Q: How does this starting design, a 90-residue minibinder, sit on its target, LOB domain-containing protein 25 from Arabidopsis thaliana?

Target: MPKRETKKIKPSQEVIKEGPFLVAIHLKGIYMSNYTNSPCAACKFLRRKCTSDCVFAPYFPPEEPTKFANVHRIFGASNVSKILHEVAPHQREDAVNSLAYEAEARLKDPVYGCVGAISVLQRQVLRLQRELEETNADLMRYAGCLGGETTSAYGGRRG

Starting design: PSKKETIMEKIKKIKELEQKIMDLMYELAEIYLNIVKSLKNPSKVAKQVEEQAEELMFLIENNDGSDESFEEINESYDELLSLVEELAKE

Predicted complex (target, then binder):
């Protein structure tokens, strides 16, 4: 047991009681980044510290984690970083959005891109809404049968 | 509208639709779960519906936003629907 590593802590317990930033450090670098100013989605994905000079930070907000995941899968983080450093800073947002659009379109429907994906998903929503409506109707039939009806819904159909 | 706005709007729309799909699947899973939990003598298929509904709800709660997570959720829902259709034949 080293001598003075007893931080003040007991560290012990209240060891972290005093400051939320100590808890963030204890919970790993991901939370360290969250504590200091929310790591961007790229640094969160890559599990690294997000510094003030992170080239990804302005364009990959933590609220859009899939945006970086898509460009990483199609292009790779080092290729995206290289592109961002090659273009002028005022062009970087358009470059990132074009890469993100292209990456997501290739992953979901490389022939039709976003328009095709929206159509497929809209149809799925409509199917699920119908399933929910039909399930509620079935539930009402089951409740009628369990309520002591003289004939069940199944039996009633024989007539 | 600018080209950038249109692209961003479409991407946001896609993520909103995926979330709505998962919300609807979750609601359906809850309904089936409550139905089968209320059965006095659940069949083997009814117990499978219970387990699959809980699995689907777990996957949705732990969705990480990836395409792989969404695909797994869709596959889990298809399995649940298949089991519910089997249950309806009993």

A: The binder lays its first helix along a helical stretch of the target. Binder Ile14, Leu17, Ile21, Leu24 and Leu28 form a nonpolar stripe against target Ile118, Leu121, Val125, Leu128 and Leu132, while Phe70, Asn74 and Tyr77 join in from the binder's third helix. Nothing here is measured: all structures and binding effects are a model's predictions. Each trial makes swaps in the template, the best binder so far.

Q: Trial 1 changes isoleucine 14 to lysine and isoleucine 31 to lysine. Ile14 touches target Cys114, Ala117, Ile118 and Leu121; Ile31 touches target Thr135. Which way does binding move?

A: Downward, in the prediction, so the template stays. No reliable pose emerges. Charge in the nonpolar stripe may be costly, but neither swap is tested alone.

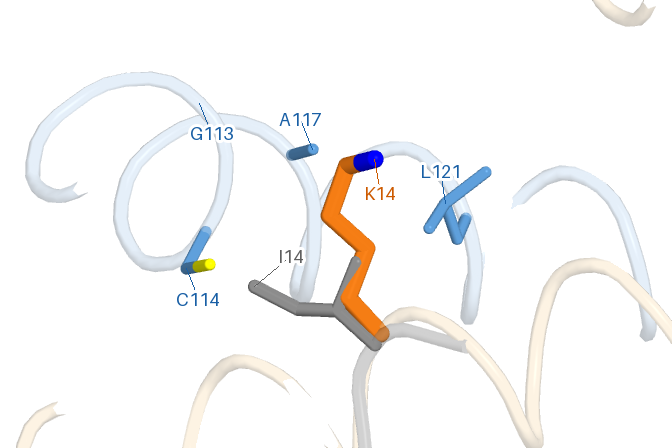
Isoleucine 14 to lysine, overlaid on the new pose, with the old side chain gray, the new orange, and target Cys114, Ala117 and Leu121 blue. Only one of the repeated predictions is pictured each time, with dashes for its possible hydrogen bonds; the description keeps to bonds found in a majority of the models.

Q: Trial 2 changes leucine 17 to threonine and methionine 25 to leucine. Leu17 meets target Ile118, Leu121 and Gln122; Met25 meets target Leu128. Would this compromise the hold?

A: Unlikely; the predicted hold is about the same, and the template stays. The binder sits differently, with Thr17 on target Leu128 and Leu132 and Leu25 on target Val125, so the new contacts may compensate for the old.

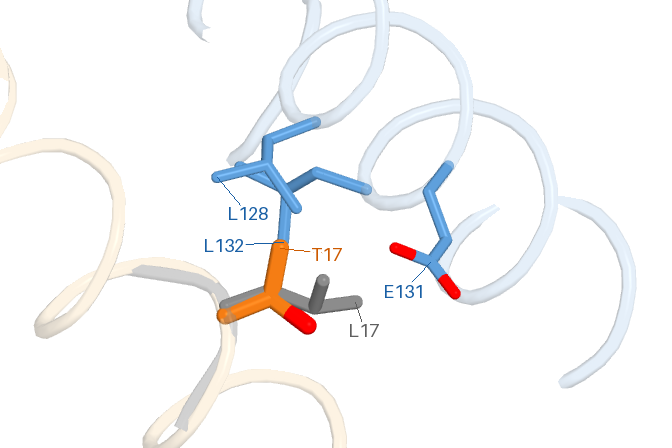
Leucine 17 to threonine, with target Leu128, Glu131 and Leu132.

Q: Trial 3 changes leucine 17 to lysine and leucine 28 to isoleucine. Leu17 lies against target Ile118, Leu121 and Gln122, and Leu28 against target Glu131 and Leu132. Where does this variant stand?

A: Behind the template in predicted binding, so it is dropped. In a different pose, Lys17 forms a salt bridge with target Glu131, and Ile28 meets target Leu121 and Gln122. The lysine may favor an acidic partner at the expense of the original packing.

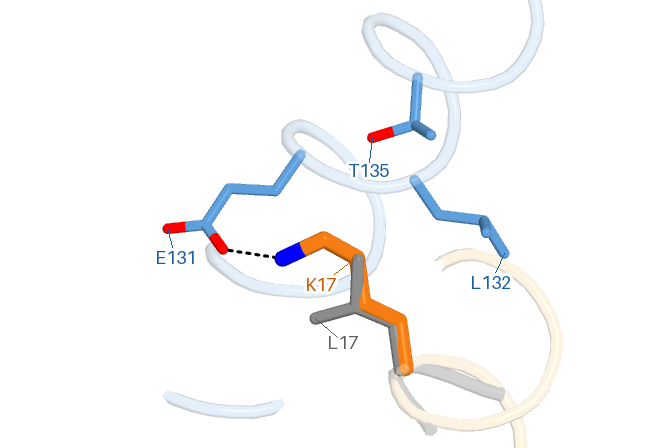
Leucine 17 to lysine, with target Glu131, Leu132 and Thr135.

Q: Trial 4 changes isoleucine 14 to methionine, at the patch around target Ile118, and aspartate 67 to isoleucine, where helix 3 makes no lasting contact. In which direction does binding go?

A: Neither way, by the prediction; the template stays. The pose shifts, bringing both new side chains onto target Tyr101, while binder Lys10 and Leu17 lose some packing. Gains and losses plausibly cancel.

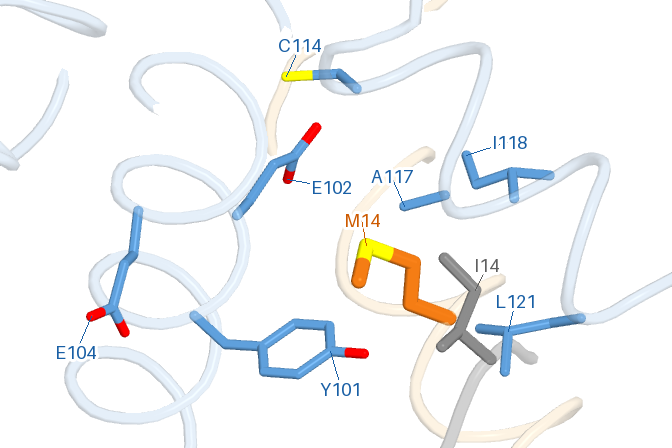
Isoleucine 14 to methionine, with target Tyr101, Glu102, Ile118 and Leu121.

Q: Trial 5 changes lysine 4 to tyrosine and isoleucine 21 to tyrosine. Lys4, in a loop, has no regular partner; Ile21 nestles among target Leu121, Gln124, Val125 and Leu128. Is the hold likely to suffer?

A: Yes, the predicted loss is large, and both swaps are dropped. The binder cannot be placed with confidence. A bulky ring probably fits poorly at position 21, mid-interface, though Tyr4 could contribute.

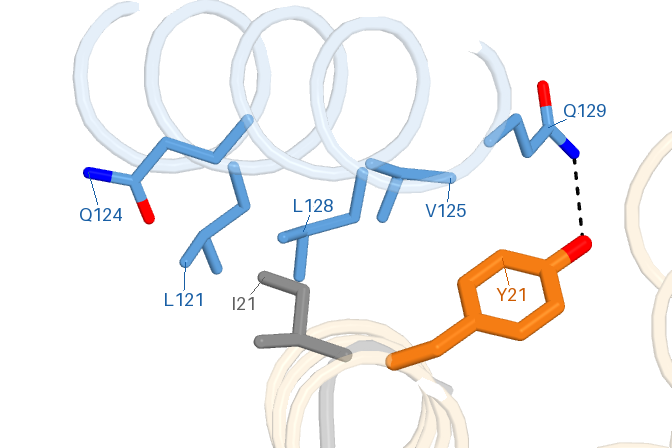
Isoleucine 21 to tyrosine, with target Leu121, Gln124, Val125 and Leu128.

Q: Trial 6 changes isoleucine 14 to glutamate, beside target Cys114 and Ile118, and glycine 65 to glutamine, at a loop position off the interface. How does it compare?

A: Level with the template in predicted binding, so nothing is kept. In a shifted pose, Glu14 still touches target Cys114, Ile118 and Leu121 and forms a salt bridge with target Arg106. A charge here may be tolerable when it finds a partner.

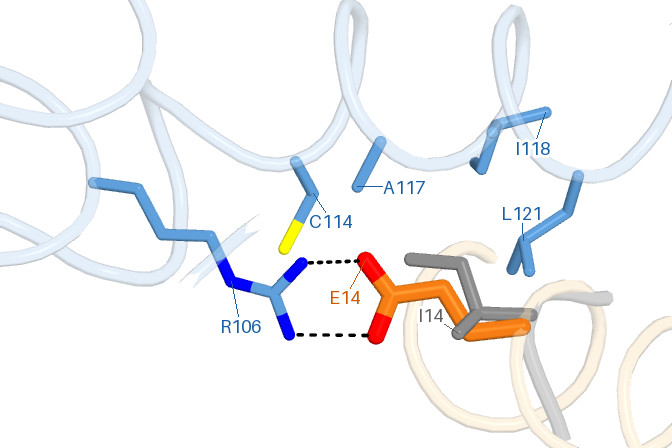
Isoleucine 14 to glutamate, with target Arg106, Cys114 and Ile118.

Q: Trial 7 changes methionine 8 to alanine and lysine 15 to histidine, both in helix 1 and neither consistently touching the target. Does binding go up or down?

A: No real change is predicted, and the template stays. The new residues also lack lasting contacts. The pose differs, which these contacts don't explain.

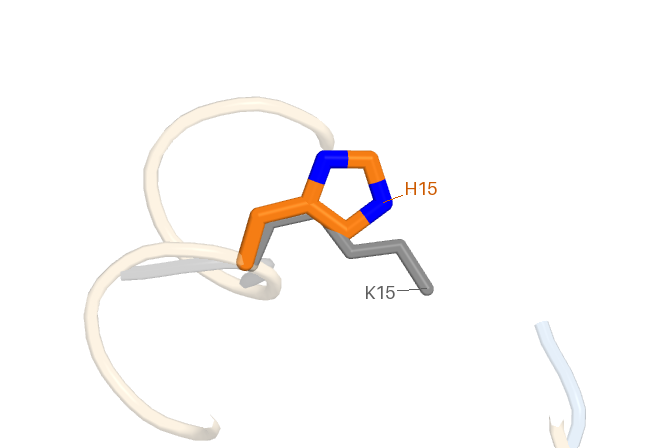
Lysine 15 to histidine, with no target residue near enough to draw.

Q: Trial 8 changes leucine 24 to asparagine and tyrosine 77 to leucine. Leu24 rests on target Val125, Leu128 and Gln129, and Tyr77 on target Leu128. Would the grip loosen?

A: Probably not; the computed grip is similar, and the template stays. The binder settles differently, with Asn24 on target Leu121 and Leu77 just grazing target Val125 and Gln129. The tie therefore says little about whether the original pose accepts these swaps.

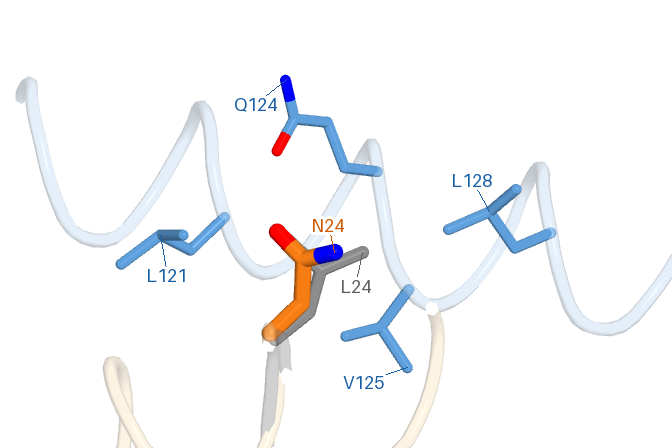
Leucine 24 to asparagine, with target Leu121, Val125 and Leu128.

Q: Trial 9 changes isoleucine 7 to proline and leucine 28 to isoleucine. Ile7, early in helix 1, has no stable contact; Leu28 touches target Glu131 and Leu132. Where does this one stand?

A: Ahead in predicted binding, and it becomes the template. Ile28 keeps both partners and Pro7 has none, while a shift costs binder Lys10 and Ile14 some packing. The contacts don't explain the gain. Proline may reshape the start of the helix, or isoleucine may fit better.

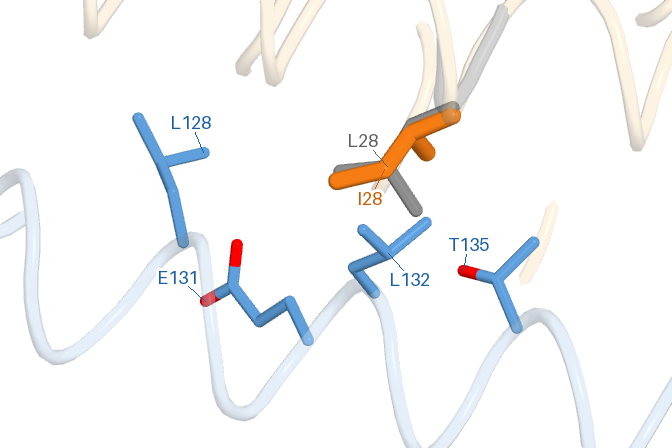
Leucine 28 to isoleucine, with target Leu128, Glu131 and Leu132.

Q: Trial 10 changes leucine 17 to lysine, against target Ile118, Leu121 and Gln122, and glutamate 51 to asparagine, off the interface in helix 2. Which way does binding move?

A: Sharply downward, in the prediction, so the template stays. There is no dependable pose. Losing leucine's nonpolar packing may hurt in this template, though an effect of Asn51 cannot be excluded.

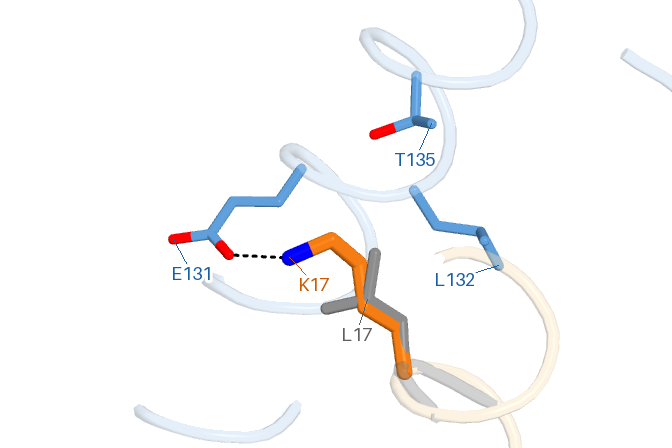
Leucine 17 to lysine, with target Glu131, Leu132 and Thr135.

Q: Trial 11 changes isoleucine 31 to leucine and glutamate 75 to methionine. Ile31 now touches target Thr135 and Leu139; binder Glu75, in helix 3, has no regular partner. Would this compromise the hold?

A: Yes, a weaker hold is predicted, and neither swap is kept. Leu31 retains only target Thr135, and Met75 finds no partner. As the pose shifts, the binder's front end gains contacts, but its Ile14 leaves target Ile118. The lost packing may outweigh the additions.

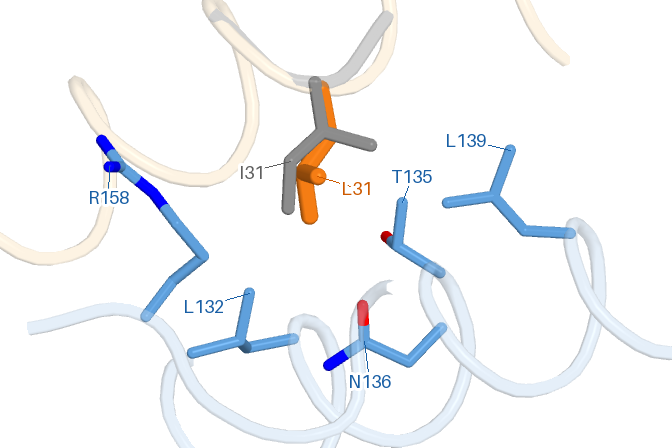
Isoleucine 31 to leucine, with target Thr135, Asn136 and Leu139.

Q: Trial 12 changes lysine 10 to asparagine and isoleucine 35 to phenylalanine, toward opposite ends of helix 1. Lys10 touches target Cys114; Ile35 touches target Leu139 and Tyr142. How does it rank?

A: Slightly ahead in predicted binding, making it the template. Asn10 hydrogen-bonds to target Glu102 and touches target Cys114 and Ile118, while Phe35 keeps the same partners. A shift also brings binder Met8 onto target Ala95 and Ser98. Either the hydrogen bond or the ring's broader surface could help.

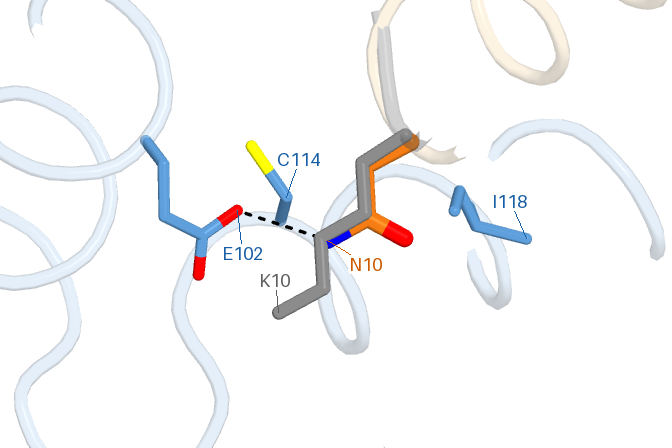
Lysine 10 to asparagine, with target Glu102, Cys114 and Ile118.

Q: Trial 13 changes isoleucine 14 to tyrosine and isoleucine 28 to phenylalanine. Ile14 now meets target Tyr101, Cys114, Ile118 and Leu121; Ile28 meets target Glu131 and Leu132. What direction does binding take?

A: Steeply downward, by the prediction; the template stays. No trustworthy pose appears. One or both rings may be too large for the space between the helices.

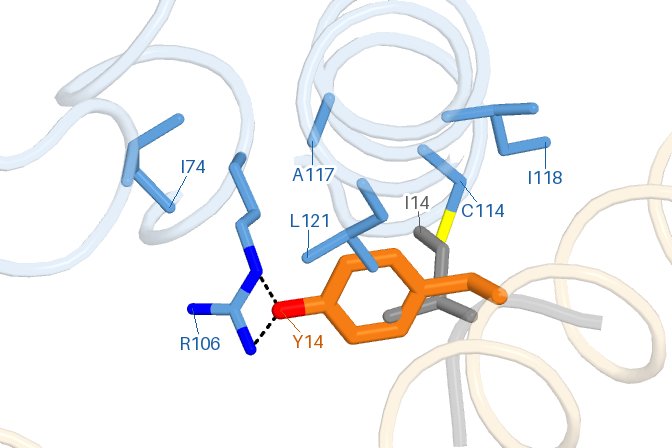
Isoleucine 14 to tyrosine, with target Cys114, Ile118 and Leu121.

Q: Trial 14 changes proline 1 to tryptophan and isoleucine 11 to leucine. Pro1, at the binder's tip, has no lasting contact; Ile11, in helix 1, touches target Ser98 and Tyr101. Is the hold at risk?

A: Unlikely; it is predicted to stay about the same, so the template stands. Leu11 keeps both partners, while Trp1 touches target Ile83 and hydrogen-bonds to target Glu86. These peripheral additions apparently count for little.

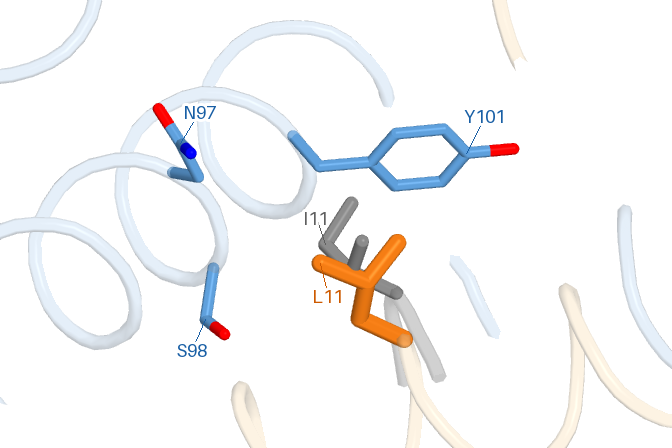
Isoleucine 11 to leucine, with target Asn97, Ser98 and Tyr101.

Q: Trial 15 changes asparagine 10 to leucine and isoleucine 28 to lysine. Asn10 hydrogen-bonds to target Glu102; Ile28 lies against target Glu131 and Leu132. Where does the variant stand?

A: Far behind the template in predicted binding, and it is dropped. The pose shifts, and Leu10 keeps its packing but cannot make the hydrogen bond. Lys28 touches target Leu132 and forms a salt bridge with target Glu131, which seemingly cannot repay the lost bond, the lost branched side chain, or both.

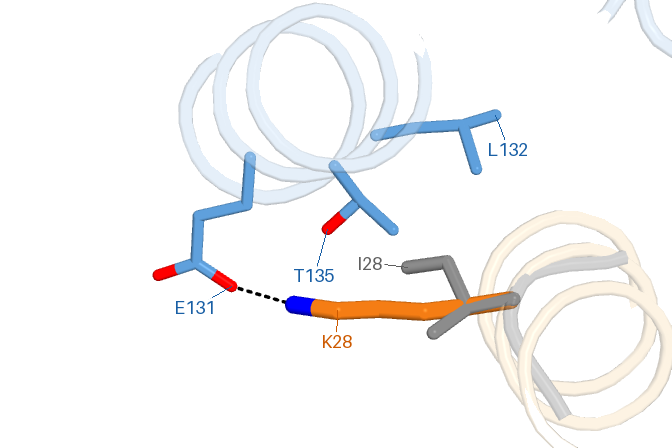
Isoleucine 28 to lysine, with target Glu131, Leu132 and Thr135.

Q: Trial 16 changes tyrosine 77 to isoleucine and leucine 81 to lysine, both in helix 3. Tyr77 leans on target Leu128; Leu81 only brushes target Glu131. Does binding rise or fall?

A: It is predicted to fall a long way, so the template stays. In a shifted pose, Ile77 has no lasting contact, and Lys81 merely grazes target Gln91 and Glu131. The shorter isoleucine may leave helix 3 giving less support, though the added charge could also matter.

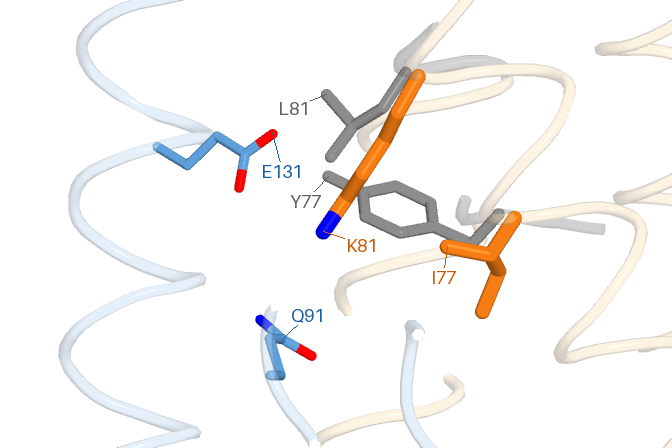
Leucine 81 to lysine and tyrosine 77 to isoleucine, with target Gln91 and Glu131.

Q: Trial 17 changes leucine 24 to asparagine and tyrosine 77 to isoleucine. Both old residues touch target Leu128, and Leu24 also meets target Val125 and Gln129. Would the grip weaken?

A: Yes, greatly, according to the prediction, and neither swap is kept. No reliable pose emerges. Ile77 is shared with the previous trial, which casts suspicion on it without isolating it; thinner packing around target Leu128 is a plausible cause.

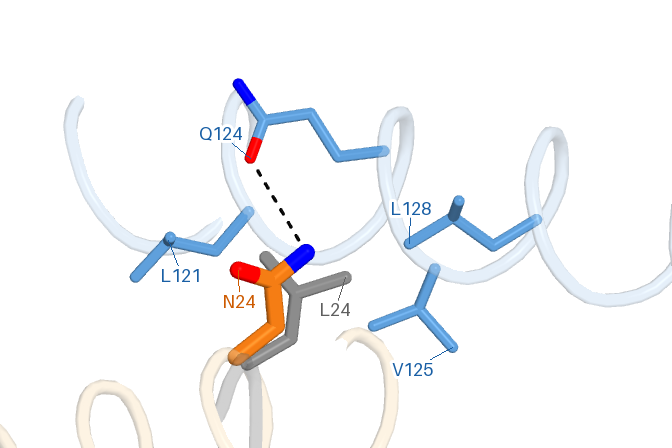
Leucine 24 to asparagine, with target Gln124, Val125 and Leu128.

Q: Trial 18 changes isoleucine 31 to lysine and leucine 81 to methionine. Ile31 rests on target Thr135; Leu81 skims target Glu131. How does this compare with the template?

A: Slightly ahead in predicted binding, and it becomes the template. The pose shifts, with Lys31 lying along target Leu132, Thr135 and Asn136 and hydrogen-bonding to that asparagine. Met81 has no regular partner. Lysine's long stem and charged tip may suit this partly polar patch, hinting that Lys14 is the greater burden in trial 1.

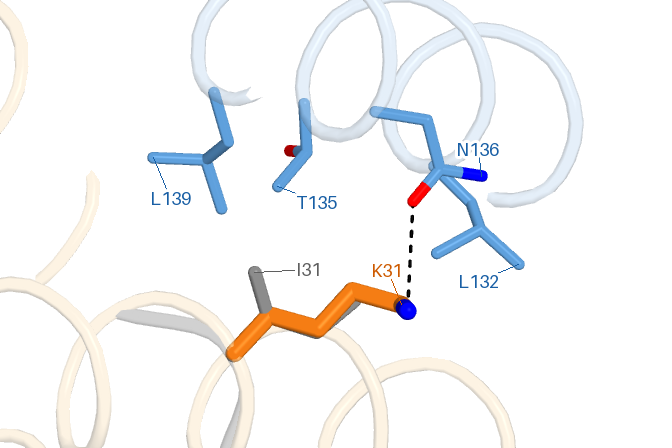
Isoleucine 31 to lysine, with target Leu132, Thr135 and Asn136.

Q: Trial 19 changes proline 7 to isoleucine and leucine 17 to lysine. Pro7 has no stable contact here; Leu17 meets target Ile118, Leu121 and Gln122. Which way does binding move?

A: Neither way, in the prediction, so the template stays. With a shift in pose, Ile7 touches target Pro110, while Lys17 keeps leucine's partners and hydrogen-bonds to target Gln122. Given trials 3 and 10, lysine's cost here seems to depend on the rest of the binder.

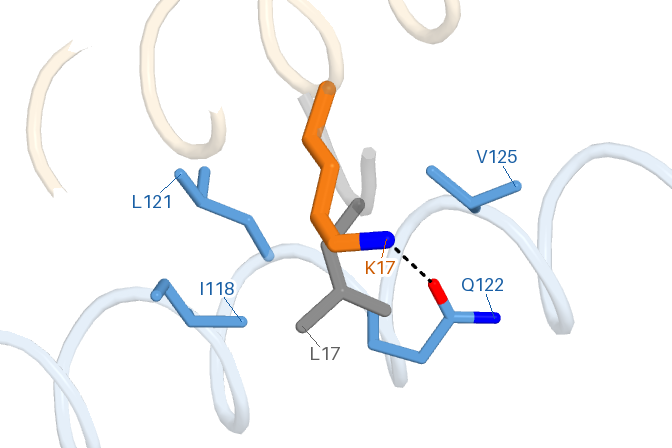
Leucine 17 to lysine, with target Ile118, Leu121 and Gln122.

Q: Which design is best overall?

A: The template from trial 18: PSKKETPMENIKKIKELEQKIMDLMYEIAEKYLNFVKSLKNPSKVAKQVEEQAEELMFLIENNDGSDESFEEINESYDELMSLVEELAKE

It carries Pro7 and Ile28 from trial 9, Asn10 and Phe35 from trial 12, and Lys31 and Met81 from trial 18. Its predicted binding is far better than the starting design's, and its interface is modelled with moderate confidence.

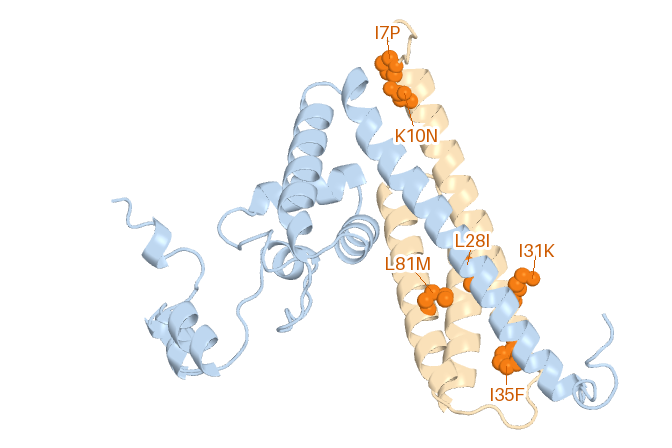
The whole final complex, with the target pale blue, the binder pale orange and side chains that differ from the start as orange spheres.

Q: What does this target want from a binder?

A: The predictions favor a helix with medium-sized nonpolar side chains, binder Ile14, Leu17, Ile21, Leu24 and Ile28, along the target ridge from Ile118 to Leu132. Helix 3 backs it up: binder Phe70 covers target Leu121, binder Asn74 hydrogen-bonds to target Gln124, and binder Tyr77 reaches target Leu128 while hydrogen-bonding to target Glu131.

Toward the ends, they favor more varied chemistry: a small polar residue at binder position 10, lysine at 31 to reach target Asn136, and an aromatic ring at 35 against target Leu139 and Tyr142. Each arrives with a second swap, so individual credit is uncertain, and Asn10's bond to target Glu102 is absent from the final model.

The predictions argue against aromatic rings at binder positions 14, 21 and 28, lysine at 14 or 28, and isoleucine at 77, again on the evidence of paired swaps. Variants with lysine at 17 at best break even. Overall, they favor keeping the central nonpolar packing over trading it for a salt bridge or extra contacts at the edge.